# Substitutions in a minibinder against YhbY

Our target is the ribosome assembly RNA-binding protein YhbY, from Gammaproteobacteria.

Target sequence: MTATAKPLSEKQKKHLRGLAHALAPVSHLGNAGVTDAFLAELETTLAHHELIKLKVLAPDRTQRDTTIETLVERTGAIVITRIGNIAVLYRPNPGGPQLELPEN

Starting binder: RERVFRELRERFNEARAEYERVLALLIASGASALAIRMFENLGEDLQEHYEELKEQYDEFDSDDEFRRYANGILNEFRAQFREYAASR

Structure prediction before any mutation:
Amino acid sequence: MTATAKPLSEKQKKHLRGLAHALAPVSHLGNAGVTDAFLAELETTLAHHELIKLKVLAPDRTQRDTTIETLVERTGAIVITRIGNIAVLYRPNPGGPQLELPEN
Amino acid sequence: RERVFRELRERFNEARAEYERVLALLIASGASALAIRMFENLGEDLQEHYEELKEQYDEFDSDDEFRRYANGILNEFRAQFREYAASR
Repeated sequence: MTATAKPLSEKQKKHLRGLAHALAPVSHLGNAGVTDAFLAELETTLAHHELIKLKVLAPDRTQRDTTIETLVERTGAIVITRIGNIAVLYRPNPGGPQLELPEN
Repeated sequence: RERVFRELRERFNEARAEYERVLALLIASGASALAIRMFENLGEDLQEHYEELKEQYDEFDSDDEFRRYANGILNEFRAQFREYAASR
């Protein structure tokens, strides 16, 4: 469920990457994969924290990337960066984003 | 710029050395073949990111901005390597 269609500028993405540097991963996605339970927790987390860091583990890099694509499709979040097993997702709250972003 | 890329290579070599040390630790501790393979995926990721950083240089307004970005990525890899070491 996507709250906004407006794409992020490169300046805005850089800002979010800077904020994400200090975050700890809020959850791990392991061998069980993308379950309905995991998605429900992820939705709640995104609603509270708009910008989150996830640890995504998979047997190979292709499966990891496919898993991340599934999360994006199911949540409407934007991938801000991927570094190894870490993915940073951003989804602004539909009624009013909590994080302040720089102008374009 | 040759100087900036030389600095990047030095930081990459440091991260790579840490990767190799943790890989050796995992093998010595008897980690499963699957765990070792998953850790080796990080080594491939590190190499790929290093190549991407060199391609991204021109996207930055200054050498300092690029250095901060590159160091952030390399530090994140080192944190993930340490996480594997701690799990053993």

Every structure and binding effect here is predicted by computer, and none is measured.

## Helix 2 and the loop that follows

We begin with glutamine in place of the binder's Asp45. Scored against the target, this mutant shows a large loss in predicted affinity. Asp45, on helix 2, forms salt bridges with the target's Arg61 and Arg64 and rests against its Gly84. With glutamine, the binder cannot be placed with confidence, presumably because a neutral amide is a poor substitute for a carboxylate among arginines. The starting design remains the parent sequence, which changes only when a mutant beats it.

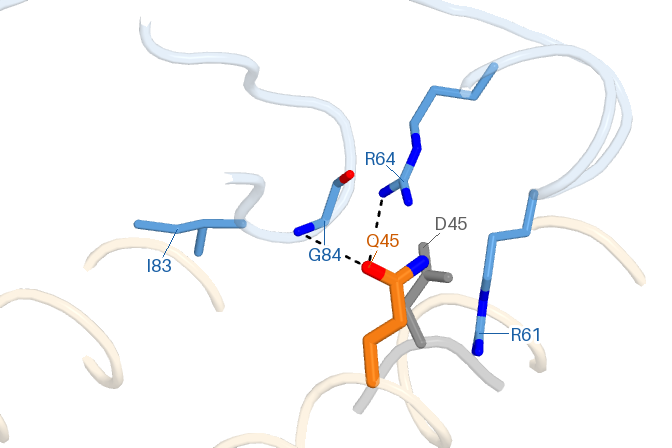
Glutamine in place of Asp45 near Arg61, Arg64, Ile83 and Gly84, with the old side chain gray, the new one orange and target residues blue. Only one of the repeated predictions is pictured each time, with dashes for its possible hydrogen bonds; the text follows the consensus of the predictions, so the two can differ.

Now put glutamate in place of Leu34, earlier in the same helix. We would expect this mutant to bind about as tightly as the parent sequence. The leucine only grazes the target's Pro59, and the glutamate finds no lasting partner, so there is probably little at stake. Elsewhere, the binder's Gln80 slips off the target's Ile86, at no apparent cost.

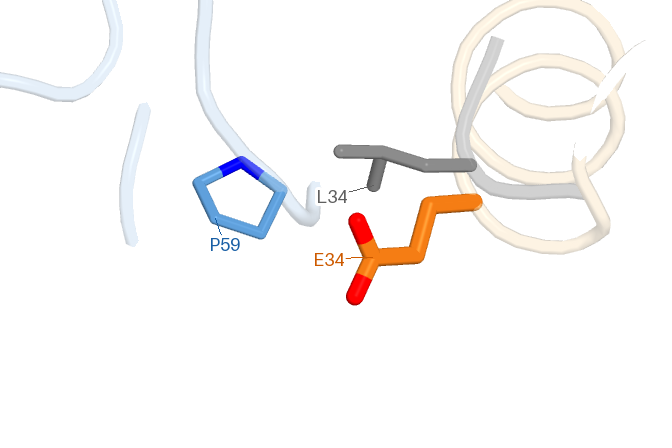
Glutamate in place of Leu34, beside the target's Pro59.

Take that glutamate at 34 again, with tyrosine in place of Phe60 and methionine in place of Tyr84. Against the parent sequence, the mutant roughly ties on predicted affinity. Tyr60, in the loop after helix 2, leans on the target's Lys14, where phenylalanine had no regular contact. Glu34 just brushes the target's Asn31, and Met84 gives up a faint touch on its Asn85. Together these small changes bring no net benefit.

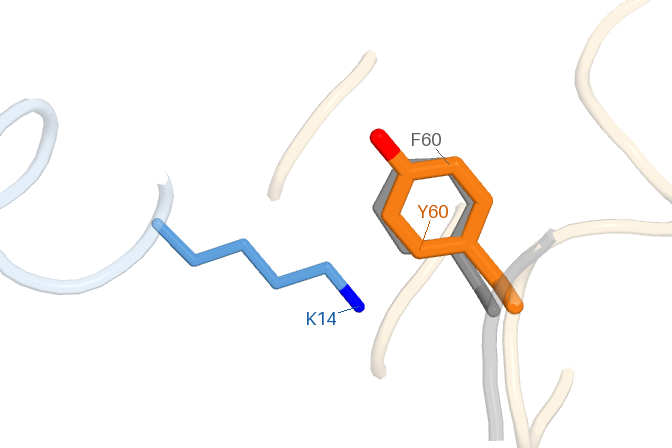
Tyrosine in place of Phe60, with the target's Lys14.

## Helix 3 and its surroundings

On helix 3, we try leucine in place of Phe77. The computed result is a gain in affinity. Phenylalanine lies against the target's Ile83 and Gly84, while leucine keeps only Ile83. The binder's His49 also loses its hydrogen bond to the backbone of the target's Arg82, and Gln80 leaves Ile86. These losses do not explain a gain, though the ring may be too bulky for this spot. Leu77 joins the parent sequence.

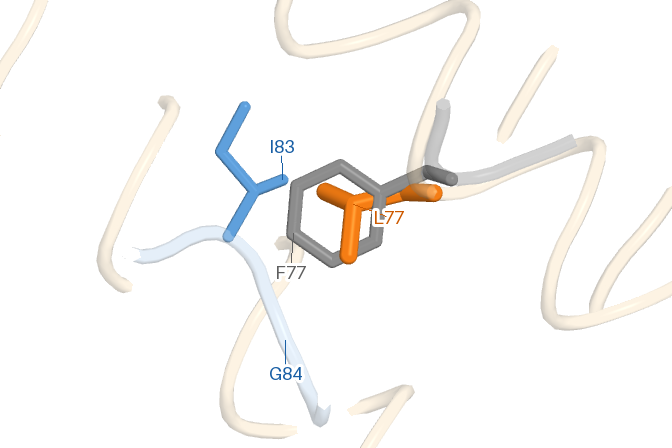
Leucine in place of Phe77, next to the target's Ile83 and Gly84.

The next mutant has leucine in place of Gln56, valine in place of Ile73 and lysine in place of Ala79. One would expect it to hold the target about as tightly as the parent sequence does. Positions 56 and 79 make no consistent contact before or after, and valine sits on the target's Ile83 as isoleucine did. The target's Arg82 gains salt bridges with the binder's Asp45 and Glu48 and packing with His49, yet that is not enough for the mutant to be kept.

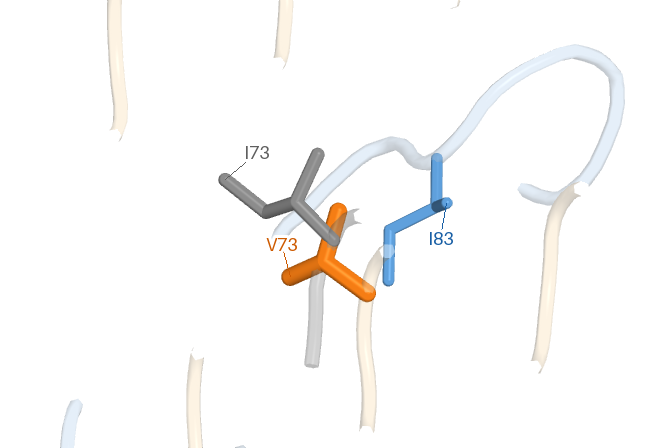
Valine in place of Ile73, against the target's Ile83.

Consider lysine in place of Met38, phenylalanine in place of Tyr69 and lysine in place of Leu77. This mutant loses heavily on predicted affinity, and no reliable binding arrangement emerges. In the parent sequence, Met38 covers the target's Leu57 and Ala58, Leu77 covers its Ile83, and Tyr69 skims its Arg17. Putting positive charges on greasy contacts, on a face already rich in arginine, is a plausible cause, but we cannot separate the three substitutions.

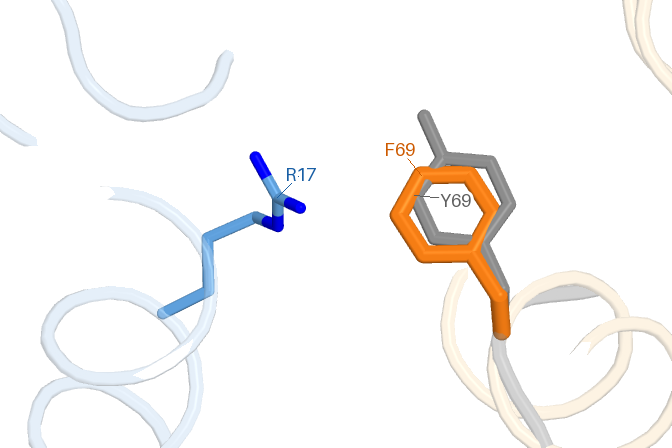
Phenylalanine in place of Tyr69 near the target's Arg17, with the mutant overlaid on the parent's pose.

Over on helix 1, we put leucine in place of Asn13. The prediction is essentially no change in affinity. Neither side chain engages the target, so trading a polar group for a hydrophobic one probably goes unnoticed at the interface.

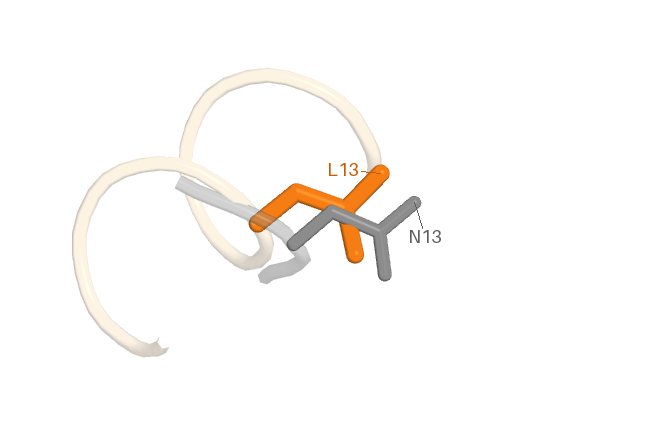
Leucine in place of Asn13, with no target residue near enough to draw.

Back on helix 3, try phenylalanine in place of Gln80. We would expect this mutant to bind much more weakly than the parent sequence. The glutamine hydrogen-bonds to the target's backbone at Ile83 and Asn85, and with phenylalanine the modelled complex becomes uncertain. A phenyl ring cannot make those bonds, and it may also crowd the backbone groups it leaves unpaired.

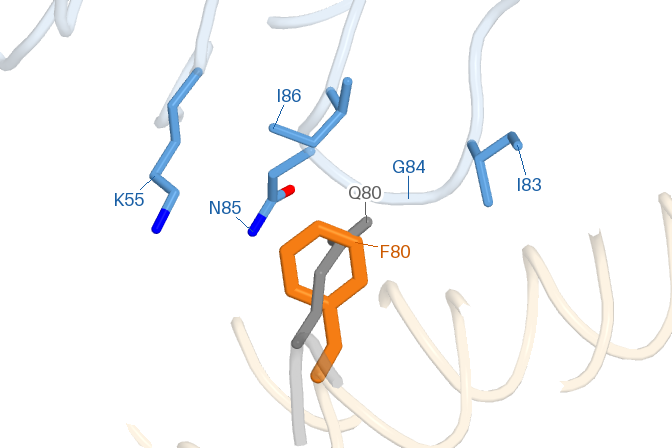
Phenylalanine in place of Gln80, among the target's Lys55, Ile83, Gly84, Asn85 and Ile86.

## The acidic side chains

Here we combine serine in place of Asp45, arginine in place of Glu65 and proline in place of Glu76. The mutant falls far behind the parent sequence on predicted affinity, with no dependable fit to the target. Serine removes the charge that pairs with the target's Arg61 and Arg64. Arginine puts a like charge where Glu65 paired with the target's Lys14. Proline replaces a side chain lying on the target's Ile83 and may distort helix 3. Any of these could be responsible.

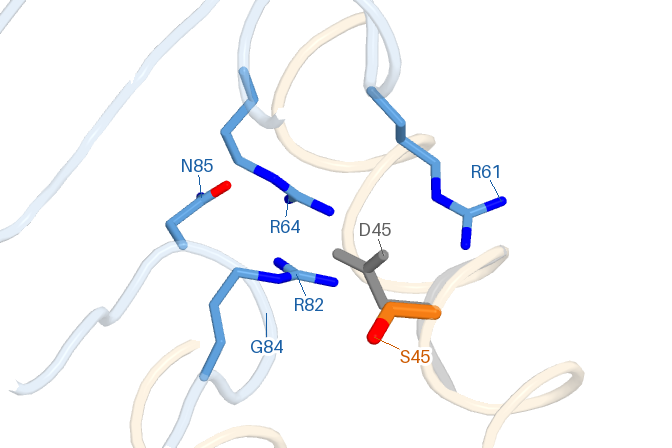
Serine in place of Asp45 near the target's Arg61, Arg64 and Arg82, with the mutant overlaid on the parent's pose.

What about glutamine in place of Glu44? Scored against the target, it shows about the same predicted affinity. The salt bridge with the target's Arg61 becomes a hydrogen bond, and the packing against that arginine survives. So the same neutral amide behaves very differently at 44 and 45, perhaps because Asp45 and Glu48 are still there to balance Arg61.

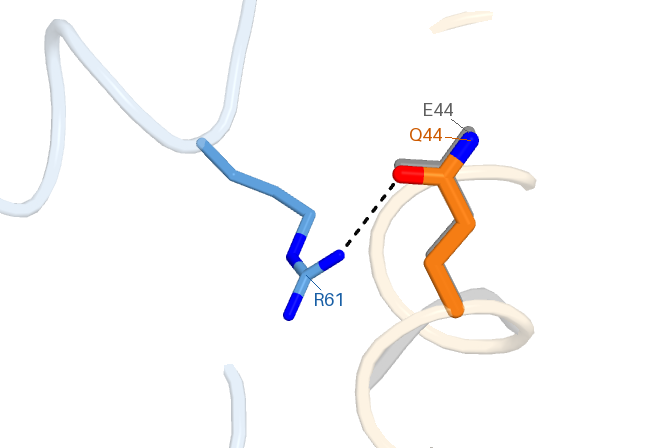
Glutamine in place of Glu44, beside the target's Arg61.

Now glutamate goes in place of Leu77. One would expect binding about as tight as with the parent sequence. The packing on the target's Ile83 gives way to a hydrogen bond with the backbone of its Gly84, and Arg82 again engages the binder's Asp45, Glu48 and His49. These changes may offset one another, so position 77 apparently need not be hydrophobic. We stay with leucine.

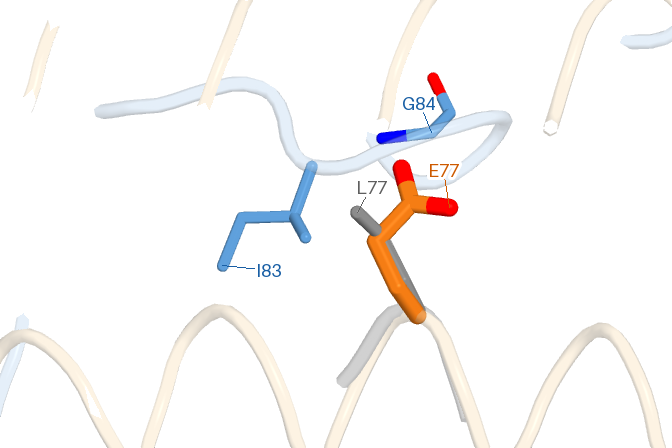
Glutamate in place of Leu77, near the target's Ile83 and Gly84.

## Around the target's Arg82, Arg61 and Arg17

This mutant carries asparagine in place of His49, tyrosine in place of Phe60 and valine in place of Ile73. Against the parent sequence, it wins on predicted affinity by a wide margin. Histidine only skims the target's residues 82 to 84, whereas asparagine hydrogen-bonds to the backbone of Arg82 and Gly84. Tyr60 lies along the target's Lys14 and hydrogen-bonds to its Arg17, and Val73 keeps the contact with Ile83. The binder's Asp45 and Glu48 also pair with Arg82, and its Gln56 settles against Arg17.

It is tempting to credit Asn49, since the other two substitutions have appeared in mutants that tied. But we have not seen it alone, and they may work together. All three enter the parent sequence.

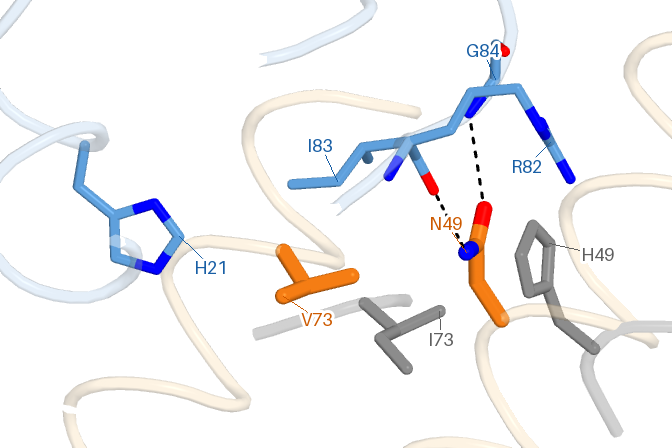
Asparagine in place of His49 and valine in place of Ile73, with the target's His21, Arg82, Ile83 and Gly84.

Next is aspartate in place of Glu44. The calculation gives no real change in affinity. The shorter acid still packs against the target's Arg61 and forms the salt bridge. Along with the glutamine result, this suggests that position 44 is forgiving about both length and charge.

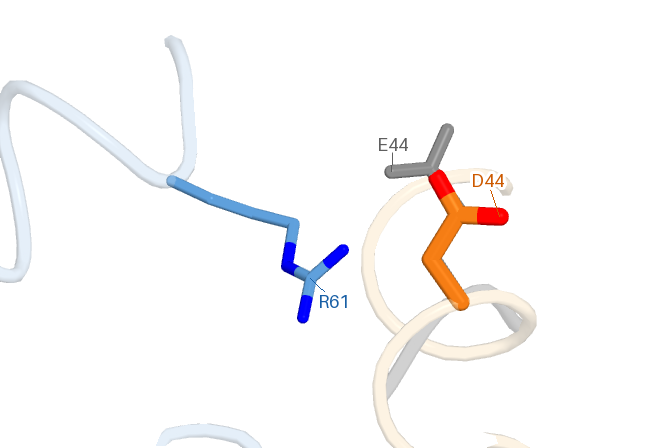
Aspartate in place of Glu44, beside the target's Arg61.

Take aspartate in place of Asn41, tryptophan in place of Tyr60 and leucine in place of Gln80. We would expect this mutant to bind more weakly than the parent sequence. Asp41 stays against the target's Arg61 but loses the hydrogen bond to the backbone of Pro59. Trp60 keeps the target's Lys14 but loses the bond to Arg17. Leu80 trades its backbone hydrogen bonds for packing on the target's Ile86. The binder's Gln56 and Glu65 also let go of Arg17 and Lys14, respectively. Every substitution gives up hydrogen bonding, a likely cause, though we cannot divide the blame.

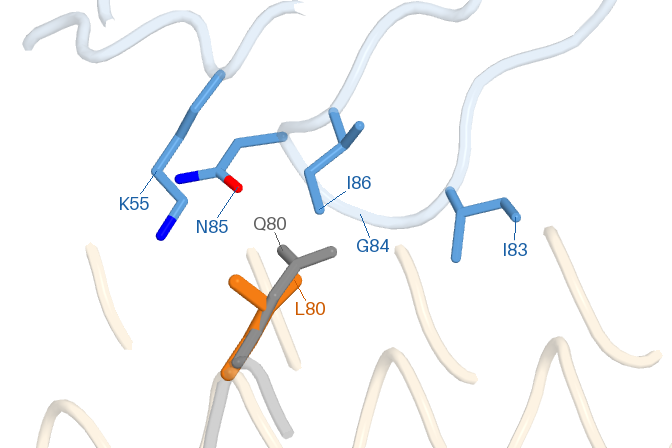
Leucine in place of Gln80, among the target's Lys55, Ile83, Asn85 and Ile86.

We return to position 34 with valine in place of leucine. This mutant draws about level with the parent sequence on predicted affinity. Leu34 by now rests on the target's Pro59, and the shorter valine loses that contact. As with glutamate, the result suggests that this edge of the interface contributes little.

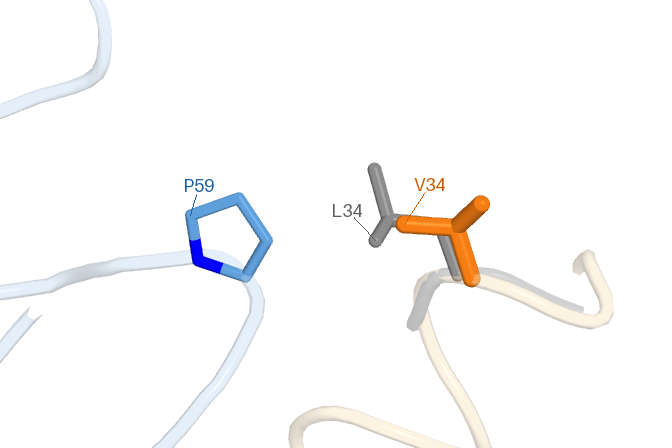
Valine in place of Leu34, near the target's Pro59.

Now combine aspartate in place of Glu48, phenylalanine in place of Tyr60 and methionine in place of Tyr69. The computed outcome is a loss in affinity. Asp48 still pairs with the target's Arg61 but no longer with Arg82, which Asp45 also releases. Phe60 lacks the hydroxyl to bond with the target's Arg17, and Gln56 leaves that arginine too. Met69 lies on Arg17 and His21 as tyrosine did, but the backbone hydrogen bond to His21 is gone. New packing of the binder's Glu76 on Ile86 seemingly cannot compensate, and no single substitution is isolated.

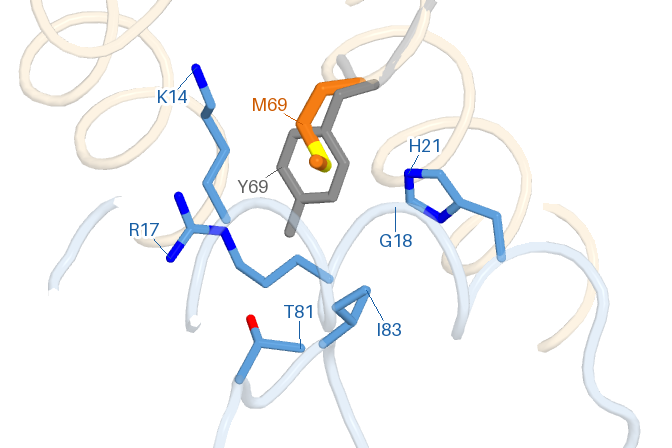
Methionine in place of Tyr69, with the target's Lys14, Arg17, Gly18 and His21.

With glycine in place of Tyr69, one would expect weaker binding than with the parent sequence. The broad contact with the target's Arg17 and His21 shrinks to a slight touch on His21, and the binder's Tyr60 loses its hydrogen bond to Arg17. The binder's Glu59 and Glu65 gain packing on the target's Glu10 and Lys14, respectively. The missing ring probably leaves a gap, and glycine may loosen helix 3 as well.

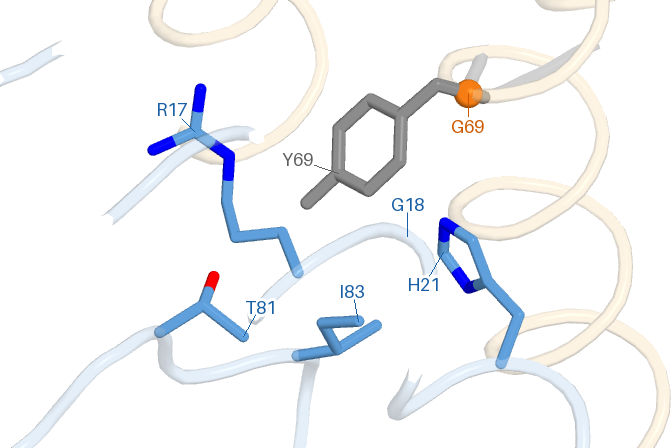
Glycine in place of Tyr69, facing the target's Arg17, Gly18 and His21.

We also try tryptophan in place of Asp45. Against the parent sequence, it loses on predicted affinity. The ring spreads over the target's Arg61, Arg64, Gly84 and Asn85 and hydrogen-bonds to Asn85, but aspartate's salt bridges to Arg61, Arg64 and Arg82 are gone. The binder's Asn41 and Glu44 stop packing on Arg61, Glu48 picks up Arg64, and contacts shift along the target's residues 57 to 59. As with glutamine, the likely problem is the missing charge, which extra surface does not replace.

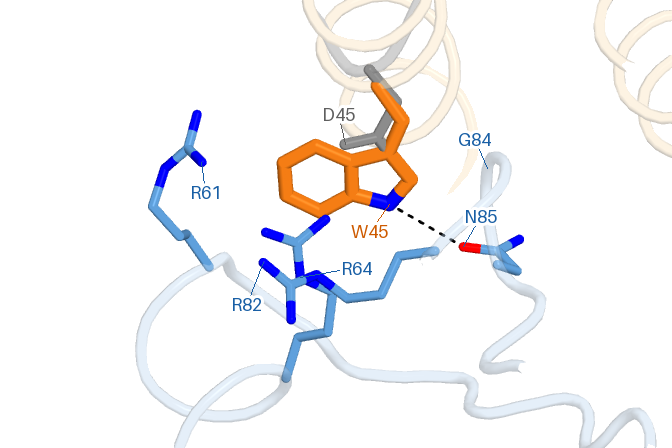
Tryptophan in place of Asp45, among the target's Arg61, Arg64, Arg82, Gly84 and Asn85.

## The interface as a whole

The best design carries Asn49, Tyr60, Val73 and Leu77. It is predicted to bind far more tightly than the starting design, with a confidently modelled interface.

Its sequence is: RERVFRELRERFNEARAEYERVLALLIASGASALAIRMFENLGEDLQENYEELKEQYDEYDSDDEFRRYANGVLNELRAQFREYAASR

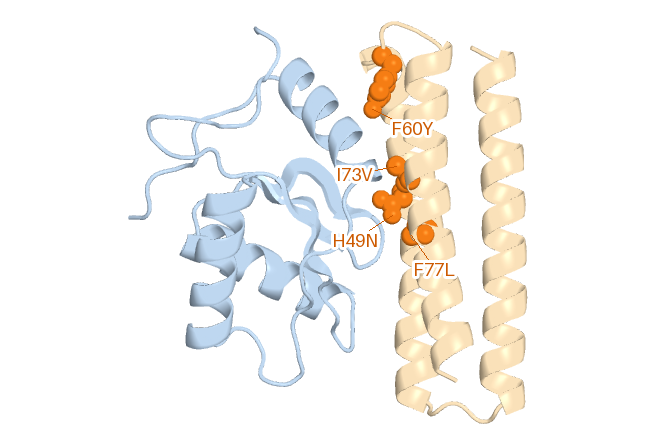
The final complex, with the target pale blue, the binder pale orange and side chains that differ from the start as orange spheres.

So what does YhbY want? The predictions favor acids facing its Arg61, Arg64 and Arg82, above all aspartate at binder position 45, supported by glutamate at 48. Binder acids at 61, 65, 76 and 83 pair with the target's lysines, though none is tested alone. The predictions also favor amides that hydrogen-bond to the target's backbone: Gln80 most clearly, with Asn49 and Asn41 supported only by combined substitutions.

Over the target's Ile83, medium-sized side chains suit the models: valine or isoleucine at 73, and leucine, or equally glutamate, at 77. Near its Lys14, Arg17 and His21, they favor tyrosine at 69 and, less certainly, at 60. Positions 13, 34 and 44 tolerate the changes tried.

The predictions argue against removing the charge at 45, putting a hydrophobic side chain at 80, restoring phenylalanine at 77 or stripping the side chain from 69. New positive charges at this basic face and proline within helix 3 also look risky, although we see them only in combination.